# Nanobody mutations against a mycobacterial SnoaL-like protein

The target is a SnoaL-like domain-containing protein from Mycobacterium.

Target sequence: MNHLRVTDVLYELVFSCERTIEELVDAYFADDYEHRINGTVQTRGEFAAMARAARSNIVEGTATTLDEFWVGDCYAERHVLEVTRRDGSTGRTEVYIIGQYAADGRFARLNEAGVEVPSS

Starting nanobody, numbered sequentially: QVQLQESGGGLVQAGGSLRLSCAASGSILSKYISTWYRQAPGKQREWVATMDYDGITEYASSVEGRFTLSRDNAKNTVYLQMNSLKPEDTAVYYCNLYDSYINYWGQGTQVTVSS

A model of the two together, with the target as the first chain:
Amino acid sequence: MNHLRVTDVLYELVFSCERTIEELVDAYFADDYEHRINGTVQTRGEFAAMARAARSNIVEGTATTLDEFWVGDCYAERHVLEVTRRDGSTGRTEVYIIGQYAADGRFARLNEAGVEVPSS
Amino acid sequence: QVQLQESGGGLVQAGGSLRLSCAASGSILSKYISTWYRQAPGKQREWVATMDYDGITEYASSVEGRFTLSRDNAKNTVYLQMNSLKPEDTAVYYCNLYDSYINYWGQGTQVTVSS
Repeated sequence: MNHLRVTDVLYELVFSCERTIEELVDAYFADDYEHRINGTVQTRGEFAAMARAARSNIVEGTATTLDEFWVGDCYAERHVLEVTRRDGSTGRTEVYIIGQYAADGRFARLNEAGVEVPSS
Repeated sequence: QVQLQESGGGLVQAGGSLRLSCAASGSILSKYISTWYRQAPGKQREWVATMDYDGITEYASSVEGRFTLSRDNAKNTVYLQMNSLKPEDTAVYYCNLYDSYINYWGQGTQVTVSS
């Protein structure tokens, strides 16, 4: 409980829907937060917009942690994301994240890459 | 594969309007989050506007109230209507489609706003 975990935060952003994206981004992501996904950099505002889009399209899912490491303010994790979308389609993605915490414990940046795993 | 073609850029006086188009082929637009970015010389790429899967739009604060993002599913095209243009809107504008860790990019269209 001493560190934010990507899978816990992801659950709140996309699956639980109990707080607004604005509230969650303010709580967990630094004011100058920068997100990088498959080589594309997103600003904090763009990241929030993408999170809202994901929340509106996903009806249920799970994020299962496979690896997690902390070294100082650096954080790395790997998880499998499984989602069911509003149109009934499903997706399964293996996600790799390397990031860094800000001094206040919020995420300063997350660099993520994902690969789609075939559905069974 | 998905291919994107931007058009509608050009030279316009401050206060004027332009409409940018991003026509997609190889897949339908509603499967993707559509985003416009812009990049001025010597500056970092800047997020402009995003449309989600349902057509709900969000804008960067610098353009909100002046720019409008829309989609025509029959033409498989996203539009960026740019009104009340300012010289600081001068940039190359890029269309992006995103879904599930995959990005497709257009080659960009130049917008130049004279003072």

None of these binders has been made or assayed, so every structure and binding effect is a prediction.

## CDR3 and its neighbors

Q: What do Glu58Asp, Tyr98Phe and Ser100Leu do to the starting binder?

A: Together they are predicted to destabilize the complex. Asp58 in CDR2 keeps the salt bridge to target Arg52, and Phe98 in CDR3 still rests on target Ile37 and Met50. Leu100, however, cannot make serine's hydrogen bond to target Arg85 and only grazes its surroundings, a possible cause.

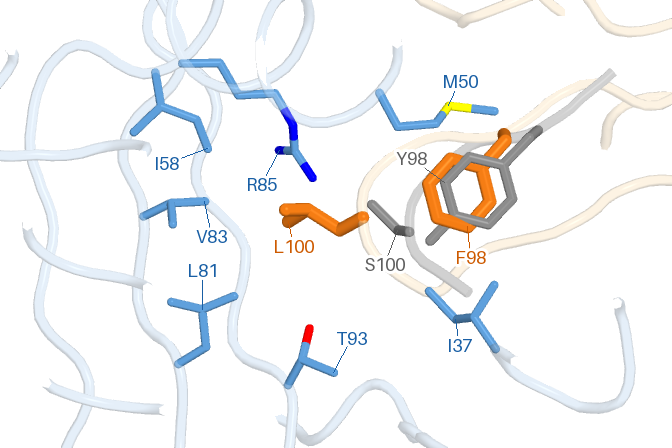
Tyr98Phe and Ser100Leu near target Ile37, Met50 and Arg85, with old side chains gray, new ones orange and target residues blue. Here and below, any dashes link polar atoms that lie close in one sampled model; some don't hold up in repeat predictions, and the text doesn't count them.

Q: What if Glu58Asp comes with Ser100Asn and Asn103Glu?

A: This variant outperforms the start in silico and becomes the incumbent. Asp58 again pairs with target Arg52, Asn100 hydrogen-bonds to target Thr93 instead of Arg85, and Glu103 brushes target Asn38. Binder Asp99 gains a salt bridge to Arg85, as it did in the previous variant. No single mutation can take the credit.

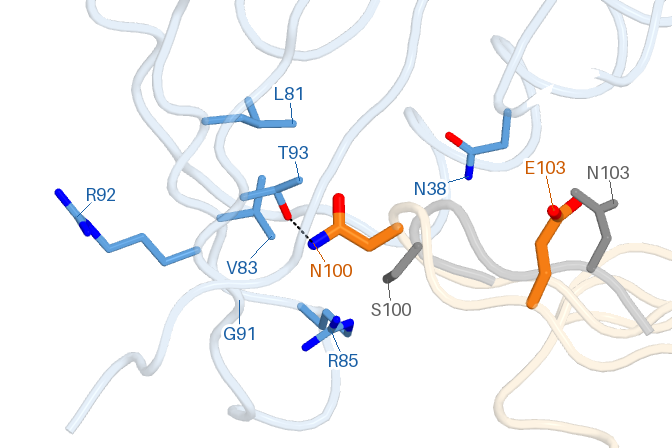
Ser100Asn and Asn103Glu near target Asn38, Arg85 and Thr93.

Q: How does Ile102Val fare in CDR3?

A: It is a poorer predicted binder than the incumbent. Isoleucine just reaches target Glu116, while the shorter valine has no lasting contact. Binder Tyr37 also leaves target Thr40, which Glu103 now hydrogen-bonds, so the cost may be indirect.

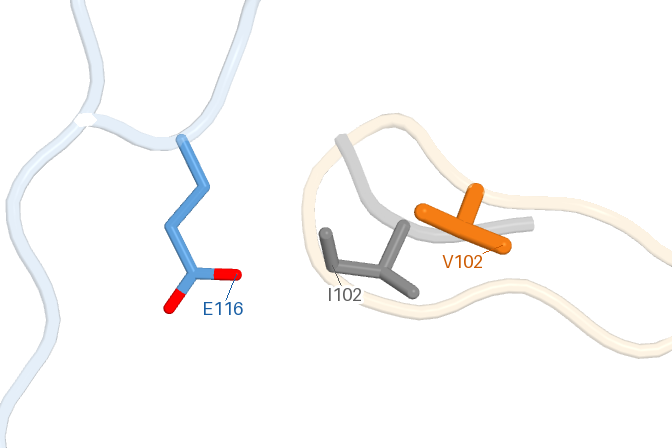
Ile102Val beside target Glu116.

Q: What about Ile28Asp in CDR1 with the reversions Asn100Ser and Glu103Asn?

A: Weaker binding is expected. Position 28 has no stable target contact either way. Ser100 returns from target Thr93 to Arg85, Asn103 loses the light touch on target Asn38, and binder Tyr98 leaves target Ile37. The contacts point toward CDR3 without isolating a cause.

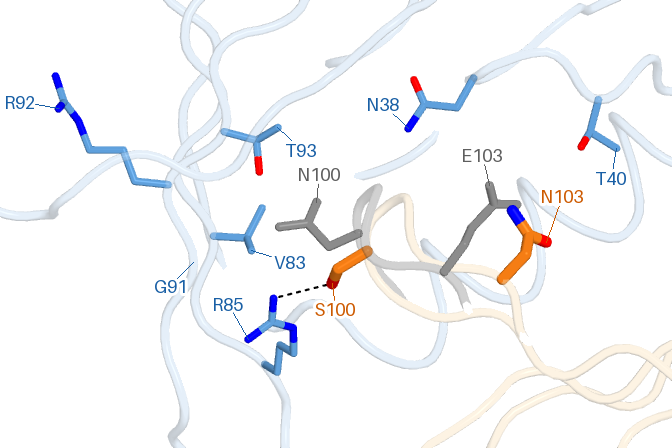
Asn100Ser and Glu103Asn near target Asn38, Arg85 and Thr93.

## CDR2 on the helix, CDR3 on the strands

Q: What follows from Tyr53Ala in CDR2?

A: The variant underperforms badly in silico. The tyrosine lies against target Ala53 and Asn57, whereas alanine reaches only Asn57. Binder Asp52 gains a hydrogen bond to target Ser56, but that apparently cannot replace the ring's broad coverage of the helix.

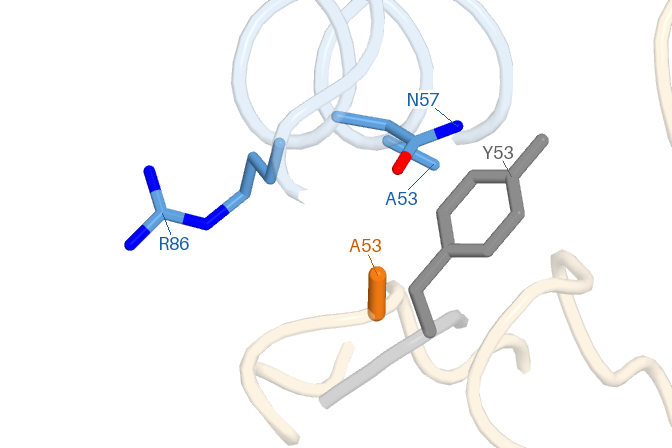
Binder Tyr53Ala beside target Ala53 and Asn57.

Q: What does the charge reversal Glu103Arg do?

A: It is predicted to stabilize the complex and is carried forward. Glutamate only brushed target Asn38, while arginine lies against target Thr40 and hydrogen-bonds to it. Its long arm and polar tip seem to suit this strand, even though the salt bridge from binder Asp99 to target Arg85 and some packing are lost.

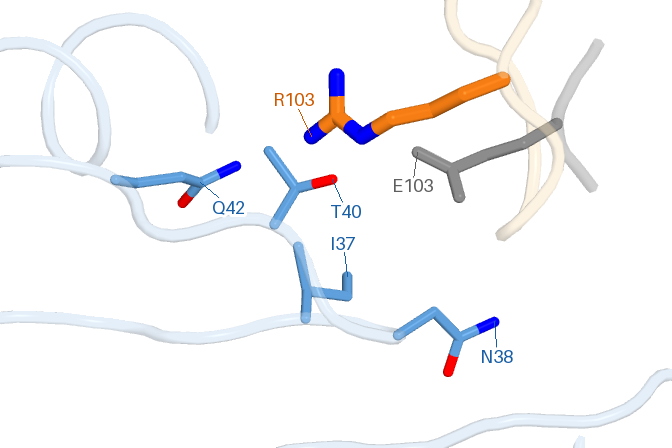
Glu103Arg near target Asn38, Thr40 and Gln42.

Q: How do Ile33Tyr, Asn100Ser and Arg103Leu fare together?

A: The variant is a far poorer predicted binder, with no reliable placement on the target. In the incumbent, CDR1's Ile33 fits against target Met50 and Ala53, Asn100 hydrogen-bonds to target Glu116 in this model, and Arg103 holds target Thr40. Tyrosine might crowd the helix and leucine lacks a polar tip, but the new contacts cannot be judged.

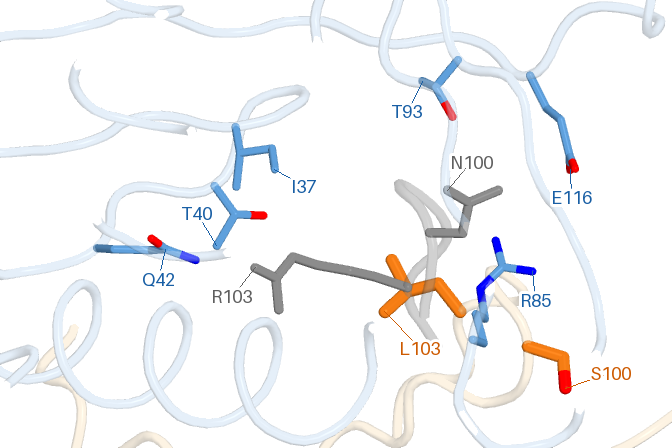
Arg103Leu and Asn100Ser, overlaid on the incumbent's pose, near target Thr40 and Glu116.

Q: What does Arg103Asn do alone?

A: It is predicted to destabilize the complex severely. Arginine's packing and hydrogen bond at target Thr40 give way to glancing contacts with target Ile37, Asn38 and Thr40. Asparagine is polar but probably too short.

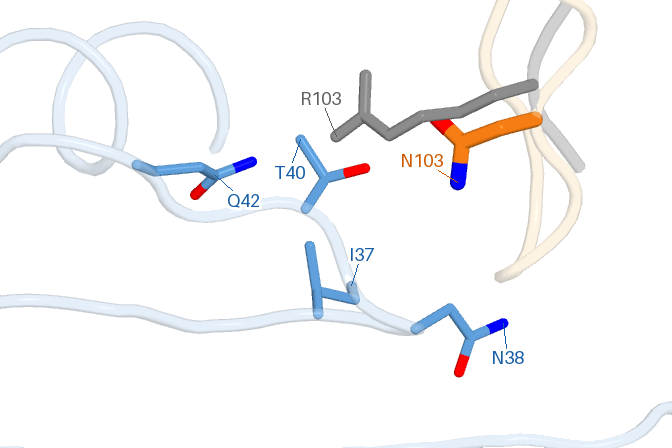
Arg103Asn near target Ile37, Asn38 and Thr40.

Q: How does Asp52Ala in CDR2 compare?

A: It is expected to be a stronger binder and becomes the incumbent. Both side chains sit against target Ala53, and framework Trp47 gains contact with target Ala49. A methyl group plausibly suits this nonpolar spot better than a carboxylate, which is costly to strip of water.

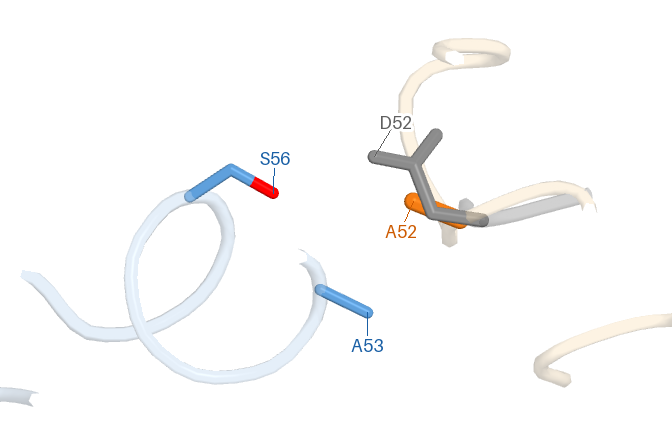
Asp52Ala beside target Ala53 and Ser56.

## The strands around target Thr40 and Thr93

Q: What happens with Arg103Ile?

A: Much weaker binding is expected. Arginine rests on target Thr40, but isoleucine only skims it and nearby Ile37 and Asn38. A branched, nonpolar side chain seems to lack the necessary reach.

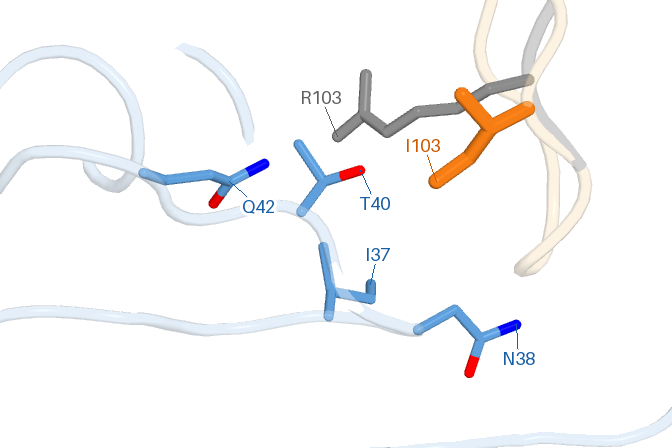
Arg103Ile near target Ile37, Asn38 and Thr40.

Q: And with Arg103Gln?

A: This variant underperforms the incumbent in silico. Glutamine keeps the packing against target Thr40 and hydrogen-bonds there, so the contacts do not explain the loss. Arginine's extra length or positive charge may matter.

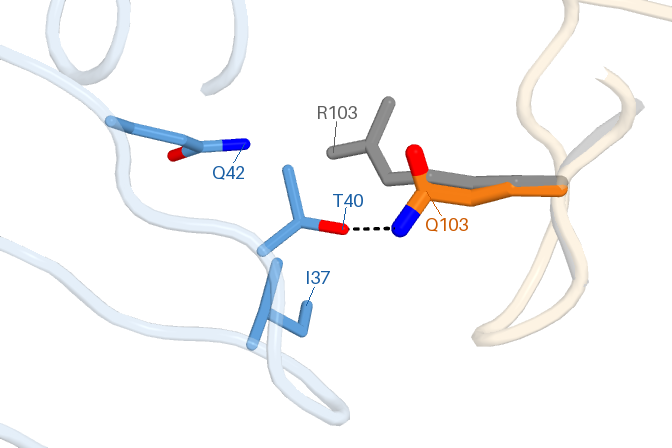
Arg103Gln near target Thr40 and Gln42.

Q: What do Thr50Gly, Tyr101Lys and Arg103His do?

A: The result is a much poorer predicted binder that finds no dependable pose. The incumbent's Thr50 touches target Ala49, and its Arg103 touches target Thr40. Its Tyr101 nestles among target Ile37, Asn38, Thr93, Val95 and Glu112 to Gly114, hydrogen-bonding to Glu112 and, through the backbone, to Asn38. Losing that ring is a likely, though not isolated, cause.

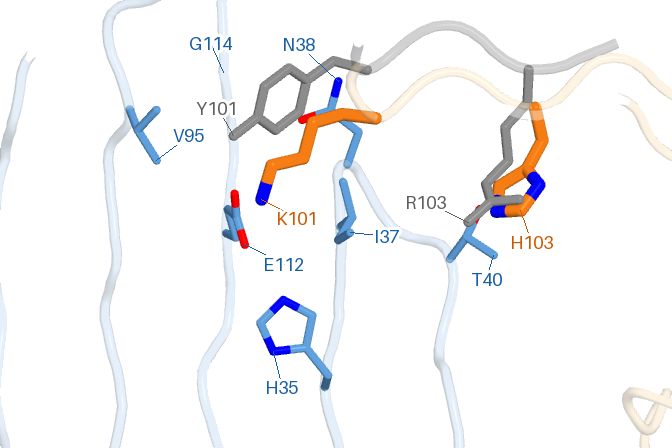
Tyr101Lys and Arg103His, overlaid on the incumbent's pose, near target Thr40, Val95 and Glu112.

Q: How about Leu29Val, Asn100Ser and Arg103Asn?

A: In silico, they underperform by a wide margin. Position 29 in CDR1 makes no steady contact before or after. Ser100 loses the hydrogen bond to target Thr93, and Asn103 scarcely reaches target Thr40, echoing the earlier cost of Arg103Asn alone.

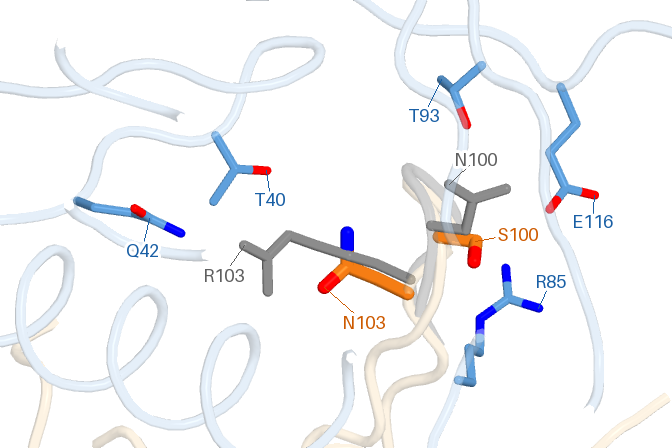
Asn100Ser and Arg103Asn near target Thr40, Arg85 and Thr93.

Q: What comes of Thr35His, Asn100Arg and Arg103His?

A: The complex is predicted to be strongly destabilized. His35 in CDR1 grazes target Glu46, as threonine did, and also Met50. His103 still rests on target Thr40. Arg100 trades the hydrogen bond to target Thr93 for a salt bridge to Glu116, and binder Tyr101 loses target Ala113. A new salt bridge does not guarantee a gain.

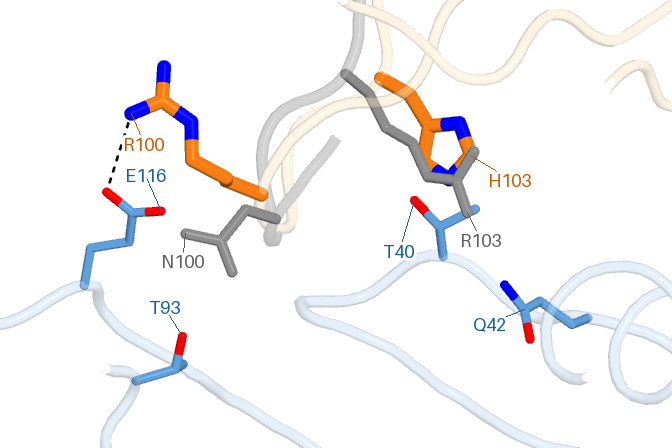
Asn100Arg and Arg103His near target Thr40, Thr93 and Glu116.

Q: What does Asn100Arg do by itself?

A: It is expected to bind far more weakly. The hydrogen bond to target Thr93 disappears, and arginine makes only slight contact with target Ile37 and Thr93. This site seems to prefer the compact amide.

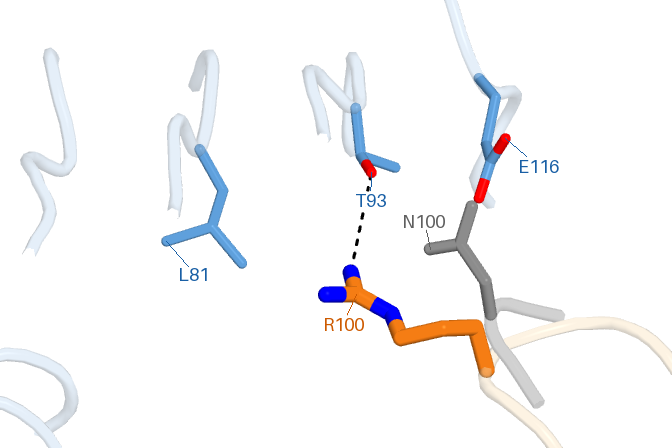
Asn100Arg near target Leu81, Thr93 and Glu116.

## The binder's tyrosines

Q: How do Tyr53Leu, Tyr101Thr and Arg103Thr fare?

A: They give a far poorer predicted binder, in a shifted pose. Leu53 still meets target Asn57, but Thr103 leaves target Thr40. Thr101 abandons the tyrosine's site for target Arg85 and Glu116, and binder Ile33 slips off target Met50. New polar contacts, including binder Lys31 with target Asp87, apparently cannot replace the lost packing.

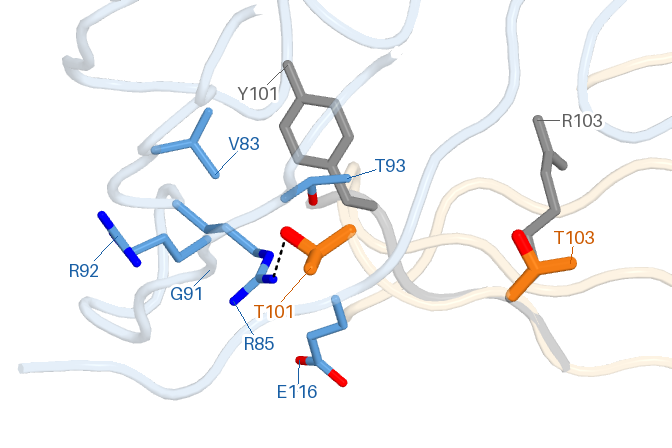
Tyr101Thr and Arg103Thr near target Arg85, Thr93 and Glu116, with the incumbent overlaid on the new pose.

Q: What is the effect of Tyr98Arg?

A: A large destabilization is predicted. Arginine still lies against target Met50, but binder Tyr101 loses its backbone hydrogen bond to target Asn38. The ring at 98 may both suit methionine better and support the loop.

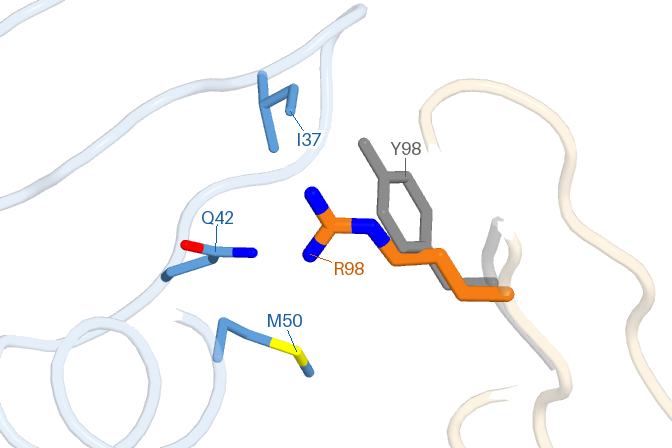
Tyr98Arg near target Ile37, Gln42 and Met50.

Q: And of Tyr98Asp?

A: The variant underperforms heavily in silico. Aspartate hardly reaches target Met50, binder Asn100 loses its bond to target Thr93, and Tyr101 loses target Ile37 and the backbone bond to Asn38. Both charges fare poorly here, suggesting that the ring helps position CDR3.

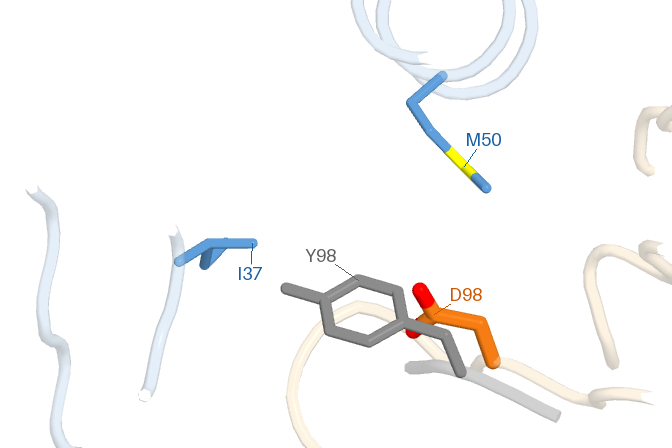
Tyr98Asp near target Ile37 and Met50.

## What this target wants

The best design carries Asp52Ala, Glu58Asp, Ser100Asn and Asn103Arg. It is a far better predicted binder than the start, with a confidently modelled interface.

Final sequence: QVQLQESGGGLVQAGGSLRLSCAASGSILSKYISTWYRQAPGKQREWVATMAYDGITDYASSVEGRFTLSRDNAKNTVYLQMNSLKPEDTAVYYCNLYDNYIRYWGQGTQVTVSS

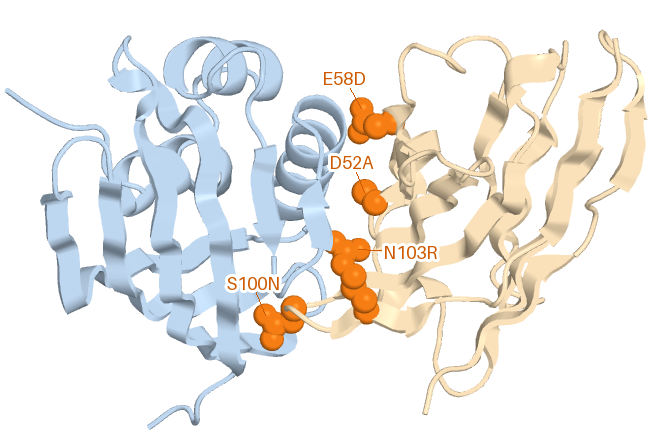
The final complex, with the target pale blue, the binder pale orange and side chains that differ from the start as orange spheres.

On the target's strands, the predictions favor binder Tyr101 between target Ile37, Val95 and Glu112, although it was never mutated alone. They also favor a compact hydrogen-bonding residue, Asn100, by target Thr93, and the long, positive Arg103 over target Thr40.

Along the helix, they favor rings at binder positions 53 and 98, facing target Asn57 and Met50, and a small nonpolar residue at 52 against target Ala53. Binder Ile33, Tyr37 and Trp47 complete this surface, and either acid at 58 pairs with target Arg52.

The predictions argue against charge at 98, arginine at 100, shorter side chains at 102 or 103, and trimming Tyr53 to alanine.